# Designing a minibinder for a SUKH-4 immunity protein

The target is a SUKH-4 immunity protein from an Oscillospiraceae bacterium.

Target sequence: MYYKDIGVWVPDEEILGMKFLRHDRFFVLNFLGKPYIITAERSDSNNLLGFGSDGNVYLLETENSLKRYAADALAVFARELKLFAESDFSSENDEERRENVREFTDKIKQLDKNAFSEDDSFWSVIVEQIYDDVYRGV

Starting binder: SEEEEEELERKMSIAAQKIRFLKALFNNPDYRSDDTREELRELIDNVNELLDSAEEIIEEEGASEEMREILERMLEIAKELRER

A model of the two together, with the target as the first chain:
């Protein structure tokens, strides 16, 4: 799906529960005292994806009143989601899974150097969840 | 160079996002206060800085006719928004 006015290709398929809205269904949400343009909804929750005045993309966790940095542009976040969809973290070999997570992390940092600057950022939480499942004997 | 082309595309995309944000808020009655209007004007100045930087890249490296048209359109929109 193409957002012509922003010049961004977004996935048509749902990745990490992220479902992008049609451009005519974007809306403004006031969240934690600031406005965001909402461009996607997370299907497994009441969480919303939007961008603010700083140009950054955030995951807005409406039930928890939390804002998580996701990317420094919508085009970047869309590419990061496609990269995640192309990655495989299912290997039964622990060393291979760790290497795959490391390679993914390095690729995300090449797209956005700030993606992992905070422990509670979107990608930091996702990577930690992948890593915890590996080490908890799943 | 590929690095300069990627920088140009990134600046254009970020500027377009901010223009979309500005358009949404200028017509929103919840954002009519003098303080809010000043913040929107500061964002317009940031957009113009991005577009000026993009224009410099285009003058040095060239760009497609389509990219030049998009830049000119965004410059015109930013000027119109600032005059509001």
């Amino acid at each position: 799906m193409y957002y012509k006015d922003i010049g961004v290709w977004v996935p048509d398929e749902e990745i990490l529960g992220m479902k992008f809205l049609r451009h005519d269904r974007f809306f403004v949400l006031n969240f934690l005292g600031k406005p965001y343009i909402i461009t996607a909804e997370r299907s497994d929750s009441n969480n919303l994806l939007g961008f603010g005045s700083d140009g950054n993309v955030y995951l807005l966790e409406t039930e928890n009143s939390l804002k998580r940095y996701a990317a420094d542009a919508l085009a970047v976040f869309a590419r990061e989601l496609k990269l995640f969809a192309e990655s495989d973290f299912s290997s039964e070999n622990d060393e291979e899974r760790r290497e795959n997570v490391r390679e993914f992390t390095d690729k995300i940092k090449q797209l956005d150097k700030n993606a992992f600057s905070e422990d509670d950022s979107f990608w930091s939480v996702i990577v930690e969840q992948i890593y915890d499942d590996v080490y908890r004997g799943v | 160079s590929e690095e300069e082309e990627e920088e140009l595309e990134r600046k254009m995309s970020i500027a377009a996002q901010k223009i979309r944000f500005l358009k949404a808020l200028f017509n929103n009655p919840d954002y009519r206060s003098d303080d809010t209007r000043e913040e929107l004007r500061e964002l317009i100045d940031n957009v113009n800085e991005l577009l000026d930087s993009a224009e410099e890249i285009i003058e040095e490296e060239g760009a497609s006719e389509e990219m030049r048209e998009i830049l000119e359109r965004m410059l015109e929109i930013a000027k119109e928004l600032r005059e509001r």

Every structure and binding outcome here is a computed prediction, with no experimental measurement behind it.

Variant 1. Mutating the binder with Q17S, K18L and R20I is predicted to render it less potent at binding the target. All three positions lie on helix 1. In the starting design, Q17 rests against the target's I6 and F51 and hydrogen bonds to the backbone of its G55 and L74. The binder's R20 forms a salt bridge with target D5, while K18 only grazes the surface. The variant cannot be placed reliably on the target, so its new contacts are unknown, and the starting design remains the running best.

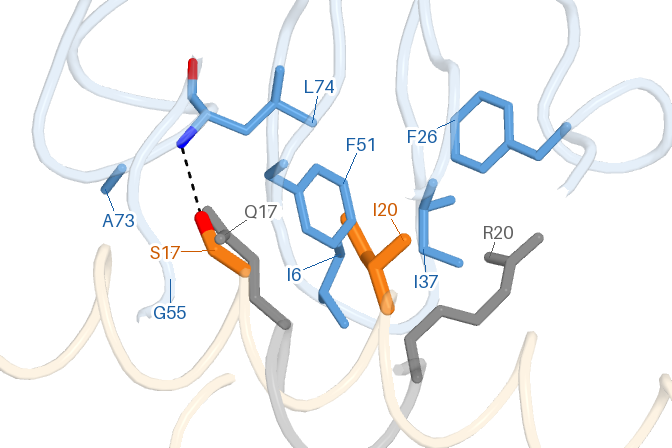
Binder mutations R20I and Q17S, with old side chains in gray, new ones in orange, and target residues including I6, I37, F51 and L74 in blue. The close-ups each come from a single predicted structure, whose polar contacts are dashed; the text goes by what most predictions agree on, which may be fewer bonds.

Variant 2. With Q17S alone, affinity for the target is expected to decrease sharply. No dependable bound structure emerges, but serine is probably too short to bridge the target's G55 and L74 as the glutamine amide does. The loss is larger than in variant 1, which suggests that K18L, R20I or the pair softens the damage there.

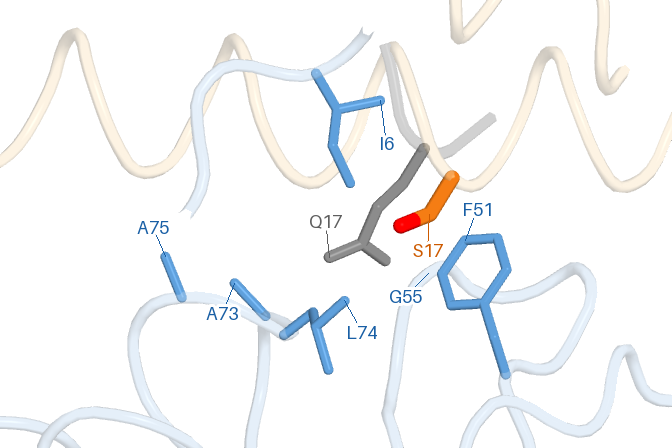
Binder mutation Q17S beside target residues I6, F51, G55 and L74.

Variant 3. The modelled complex with a binder bearing S13L and Q17F is likely much looser than with the running best. S13, a helical turn from Q17, hydrogen bonds to the backbone of target I6. Neither leucine nor phenylalanine can make side-chain hydrogen bonds, so the pair may leave target backbone groups without partners. How this variant would sit is uncertain, and it is dropped.

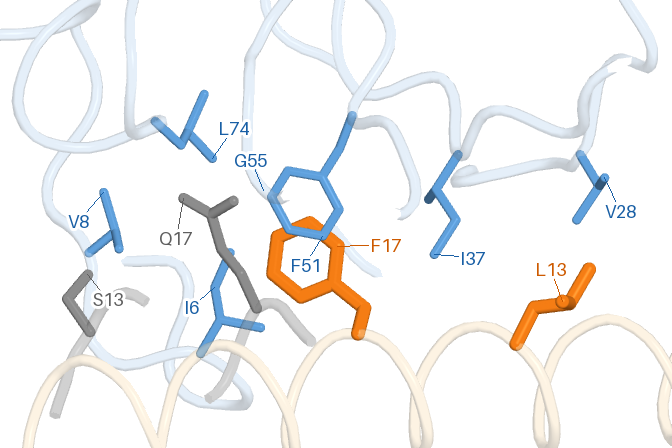
Binder mutations Q17F and S13L with target residues I6, F51, G55 and L74.

Variant 4. Evaluated together, Q17F and Y31S badly hurt predicted binding. Y31 sits in the binder loop after helix 1, where it hydrogen bonds to target N30 and leans on P35. Serine gives up that aromatic surface while phenylalanine removes the amide at position 17. With no trustworthy structure and both changes made at once, the cost of each is unclear.

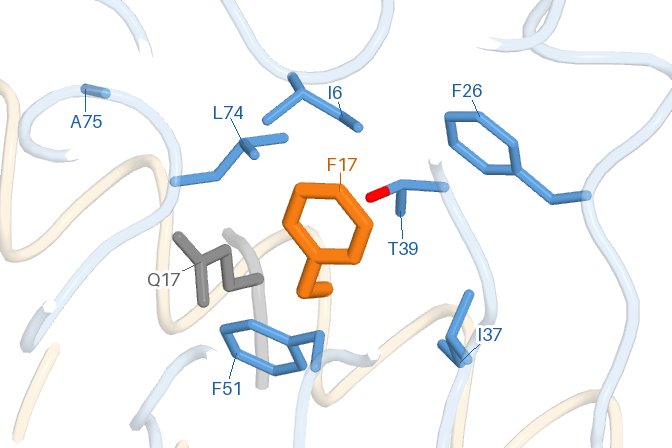
Binder mutation Q17F among target residues I6, I37, F51 and L74.

Variant 5. The computed effect of R10L, A16V and Q17Y on binding, judged against the running best, is a large reduction. On helix 1, leucine cannot keep R10's salt bridge to target D72, and valine adds bulk where A16 meets target I6. Tyrosine can hydrogen bond, but its long, rigid side chain is probably a poor substitute for glutamine. The binder finds no convincing position, and the starting design stays in place.

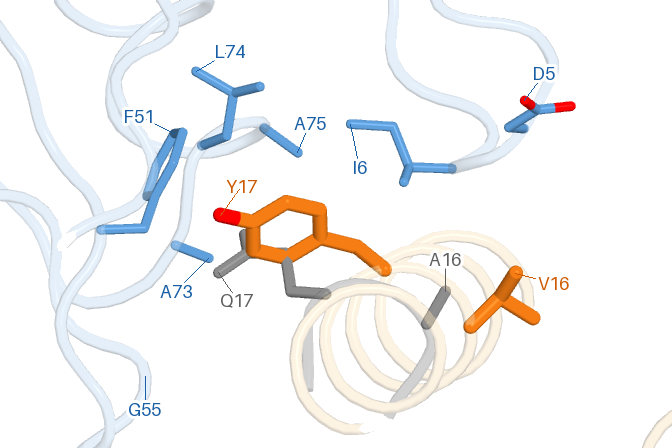
Binder mutations Q17Y and A16V near target residues D5, I6, F51 and L74.

Variant 6. F21Y with L25V renders the binder far more potent at binding the target, according to the prediction. On helix 1, Y21 keeps the phenylalanine's contacts with target P35, I37, F51, G52 and S53, and adds a hydrogen bond to the backbone of P35. The smaller V25 still touches that proline. Over on helix 2, binder E39 gains a salt bridge to target K34 and a hydrogen bond to S53. Adding a polar contact while preserving the ring's packing is a plausible source of the gain, though neither mutation is tested alone. Both carry forward into the new running best.

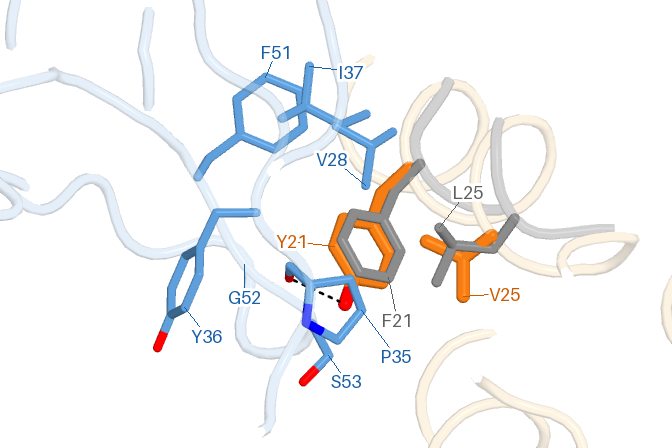
Binder mutations F21Y and L25V with target residues P35, I37, F51, G52 and S53.

Variant 7. With R10W and Q17V, predicted affinity decreases steeply. Tryptophan lacks the charge that pairs R10 with target D72, and valine has no amide to offer the backbone at target G55 and L74. Losing those polar anchors is the likely problem, although the bound arrangement is too uncertain to confirm it. Neither mutation is kept.

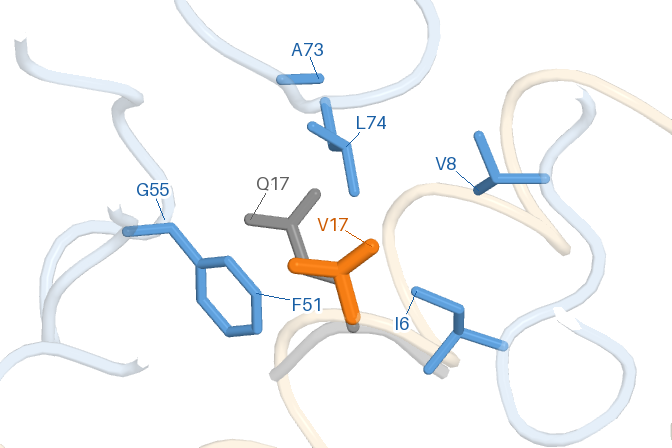
Binder mutation Q17V alongside target residues I6, F51, G55 and L74.

Variant 8. The complex formed with a binder bearing A16V, E39R and L43V is predicted to be far looser than with the running best. E39R puts a positive charge where glutamate pairs with target K34, inviting repulsion. The valines alter A16's contact with target I6 and L43's contact with target S53, and valine generally suits a helix less well than alanine or leucine. Any of these could contribute, and there is no reliable structure to tell them apart.

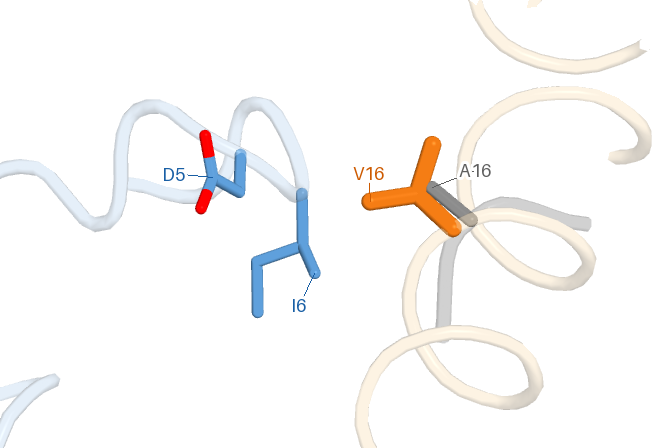
Binder mutation A16V next to target residues D5 and I6.

Variant 9. Taken together, V25I, Y31F and E39D greatly hurt computed binding. Each is chemically conservative, yet the binder shifts on the target. I25 leaves target P35 and only brushes G52 and S53. F31 trades target N30 for I37 and S53 while holding on to P35, and D39 retains the salt bridge to target K34. Binder R20, D30 and T36 pick up contacts, but S13 and A16 lose theirs with target I6, and I14 comes away from target A73. The new contacts apparently fail to make up for unseating helix 1, and the variant is set aside.

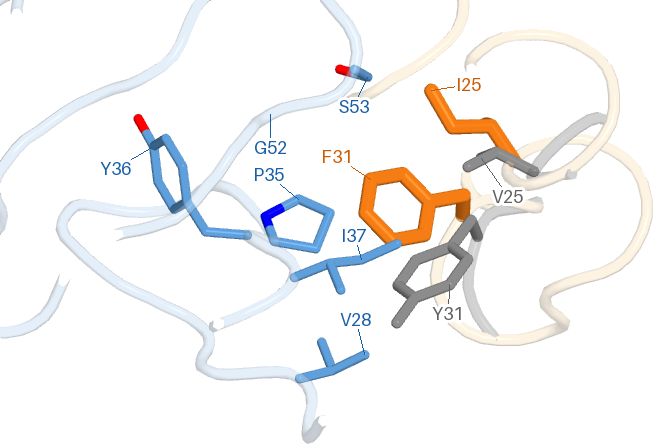
Binder mutations Y31F and V25I, with the old binder laid onto the new pose, near target residues P35, I37, G52 and S53.

Variant 10. The predicted effect of R10K, Q17Y and K18L, judged against the running best, is a large reduction in binding. Lysine preserves the charge facing target D72, and K18 has only a glancing contact with target D54 and G55 to lose. Suspicion therefore falls on replacing Q17, although this variant neither isolates that change nor yields a credible bound structure.

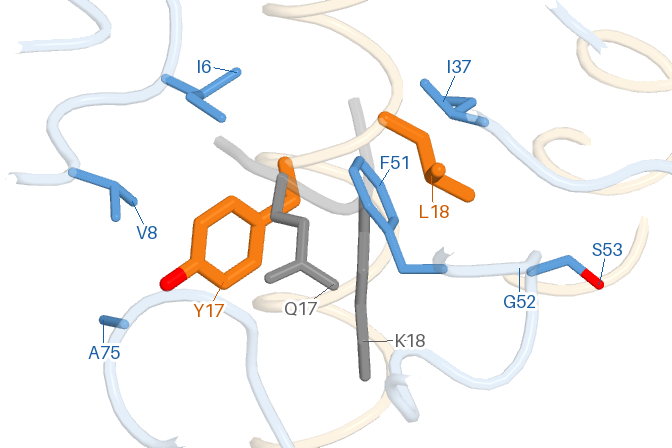
Binder mutations Q17Y and K18L with target residues I6, F51, G52 and S53.

Variant 11. R10K with Q17R is expected to render the binder much less potent at binding the target. Its placement is again unresolved. Arginine is a good hydrogen bond donor, but it is longer than glutamine, charged, and unable to accept a hydrogen bond through its side chain. Polarity alone may not satisfy the site between target G55 and L74, though R10K could share the blame.

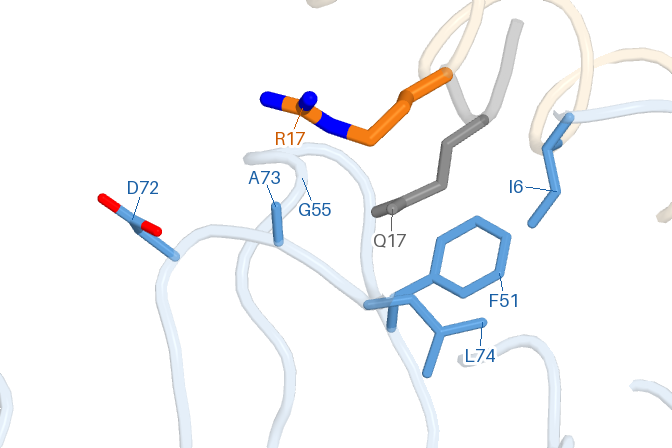
Binder mutation Q17R among target residues F51, G55, D72 and L74.

Variant 12. Given V25I, Y31V and E39Q, affinity is predicted to fall a long way. In the running best, V25 and Y31 both touch target P35, and Y31 also covers target N30. The mutations reshape that packing and remove the charge that pairs E39 with target K34. No firm structure shows which matters most. As in variant 9, changing these positions together is unfavorable, and variant 6 remains the running best.

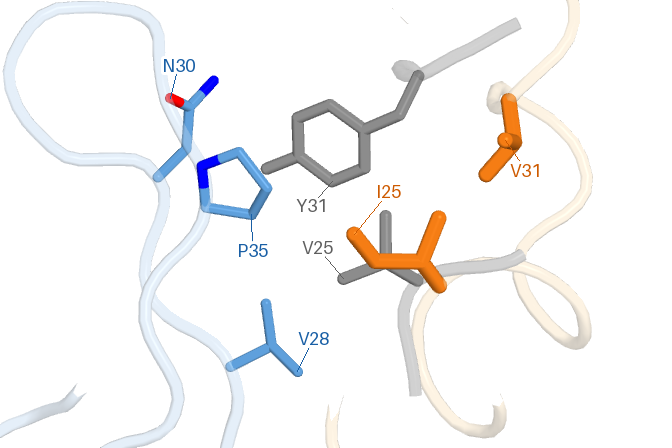
Binder mutations Y31V and V25I, with the variant laid onto the earlier design's pose, beside target residues V28, N30 and P35.

Variant 13. The modelled complex with a binder bearing R20I is likely much tighter than with the running best. R20 forms a salt bridge with target D5, hydrogen bonds to H23 and lies against F26. Isoleucine instead settles onto target I6, I37 and F51, and covering this hydrophobic patch seems to be worth more than the polar contacts surrendered. Along helix 1, binder E9 gains a salt bridge to target R79, R10 reaches target V76, and S13 moves its hydrogen bond from the backbone of target I6 to that of L74. Binder Q17 loses touch with target I6, and Y21 loses its hydrogen bond to target P35. R20I joins the running best; in variant 1, its benefit was probably masked by Q17S.

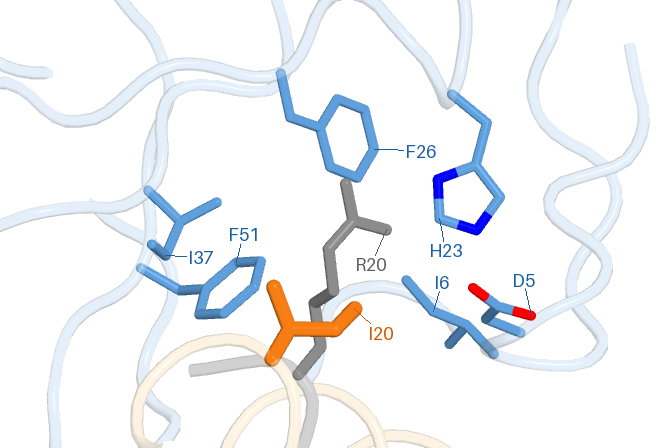
Binder mutation R20I with target residues D5, I6, H23, F26, I37 and F51.

Variant 14. Evaluated on this new background, Q17S hurts predicted binding. This time the structure is clear enough to read: S17 still touches target F51, but the packing against L74 and the hydrogen bonds to the backbone of G55 and L74 are gone. That supports the idea that glutamine's reach and amide are what the site needs. Q17 stays.

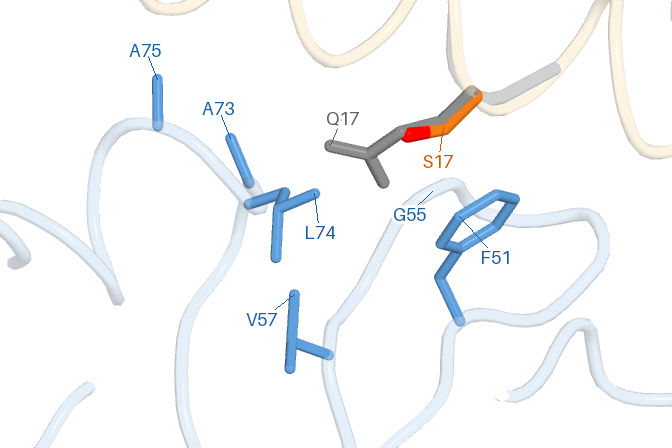
Binder mutation Q17S near target residues F51, G55, V57 and L74.

Variant 15. The computed effect of E6V, E42R and I70L on binding, judged against the running best, is an improvement. On helix 1, E6 only skims target R79 and L111, whereas V6 packs against both. On helix 3, L70 turns a marginal contact into packing against target D5 and I6. Position 42 on helix 2 makes no steady contact before or after, so contacts do not explain any part it plays. Binder E5 gains a salt bridge to target R79 and R10 adds packing against target D72, while E66 lets go of target Y2. Better packing at the edges may explain the gain, but no mutation is isolated. All three carry forward.

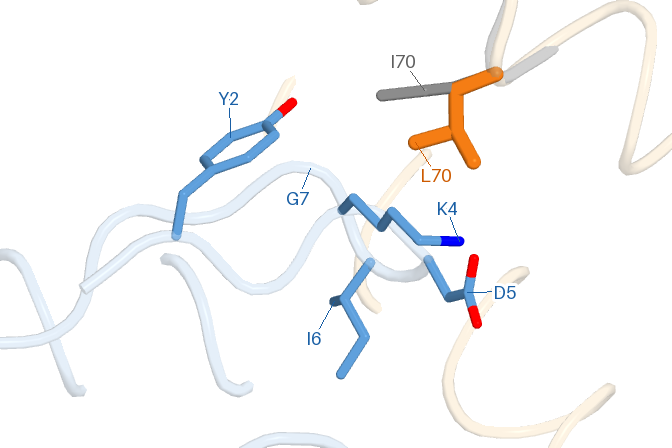
Binder mutation I70L beside target residues Y2, K4, D5 and I6.

Variant 16. R10D is predicted to render the binder far less potent at binding the target. R10 forms a salt bridge with target D72, lies along V76 and hydrogen bonds to the backbone of L111. The short, negative aspartate does none of this and pairs with target R79 instead. Binder E5 loses its own bridge to that arginine, and V6 loses its packing against target R79 and L111. The new salt bridge appears to be a poor trade for the network it replaces, so R10 is retained.

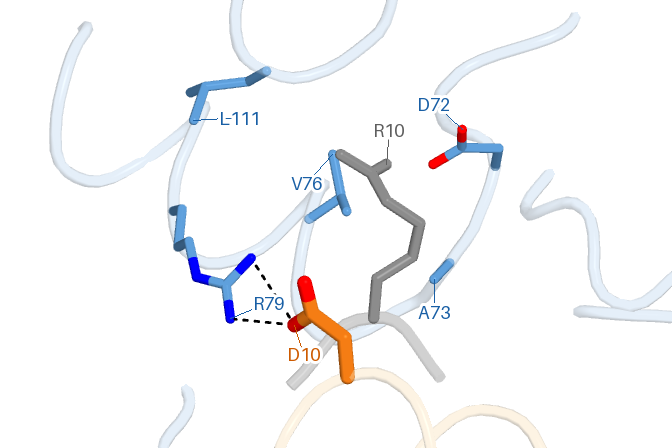
Binder mutation R10D with target residues D72, V76, R79 and L111.

The best design overall is variant 15, which carries E6V, R20I, F21Y, L25V, E42R and I70L and is predicted to bind far better than the starting binder.

Final sequence: SEEEEVELERKMSIAAQKIIYLKAVFNNPDYRSDDTREELRRLIDNVNELLDSAEEIIEEEGASEEMRELLERMLEIAKELRER

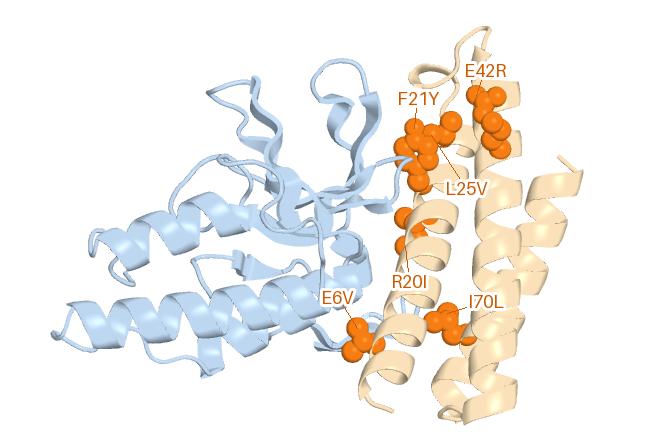
The whole final complex, with the target in pale blue, the binder in pale orange, and side chains that differ from the start as orange spheres.

For this target, the predictions favor an interface carried by binder helix 1, with glutamine at position 17 reaching the backbone of target G55 and L74. Every variant that replaces it fares worse, though only serine is tested alone. Beside it, they favor a hydrophobic isoleucine at position 20 against target I6, I37 and F51, and an aromatic ring at position 21 over target P35, G52 and S53, with tyrosine doing well in combination with V25. Earlier in the helix, they favor arginine at position 10 facing target D72, and the best design surrounds it with acidic E5 and E9 for target R79, a nonpolar V6, and small residues at 13 and 16. Binder Y31, L43 and L70 supply packing around the edges.

The predictions argue most directly against shortening Q17 or putting a negative charge at position 10. They also disfavor combinations that put an aromatic, branched or charged residue at 17, or that disturb Y31 and E39, where even a conservative set of mutations can shift the binder on the target.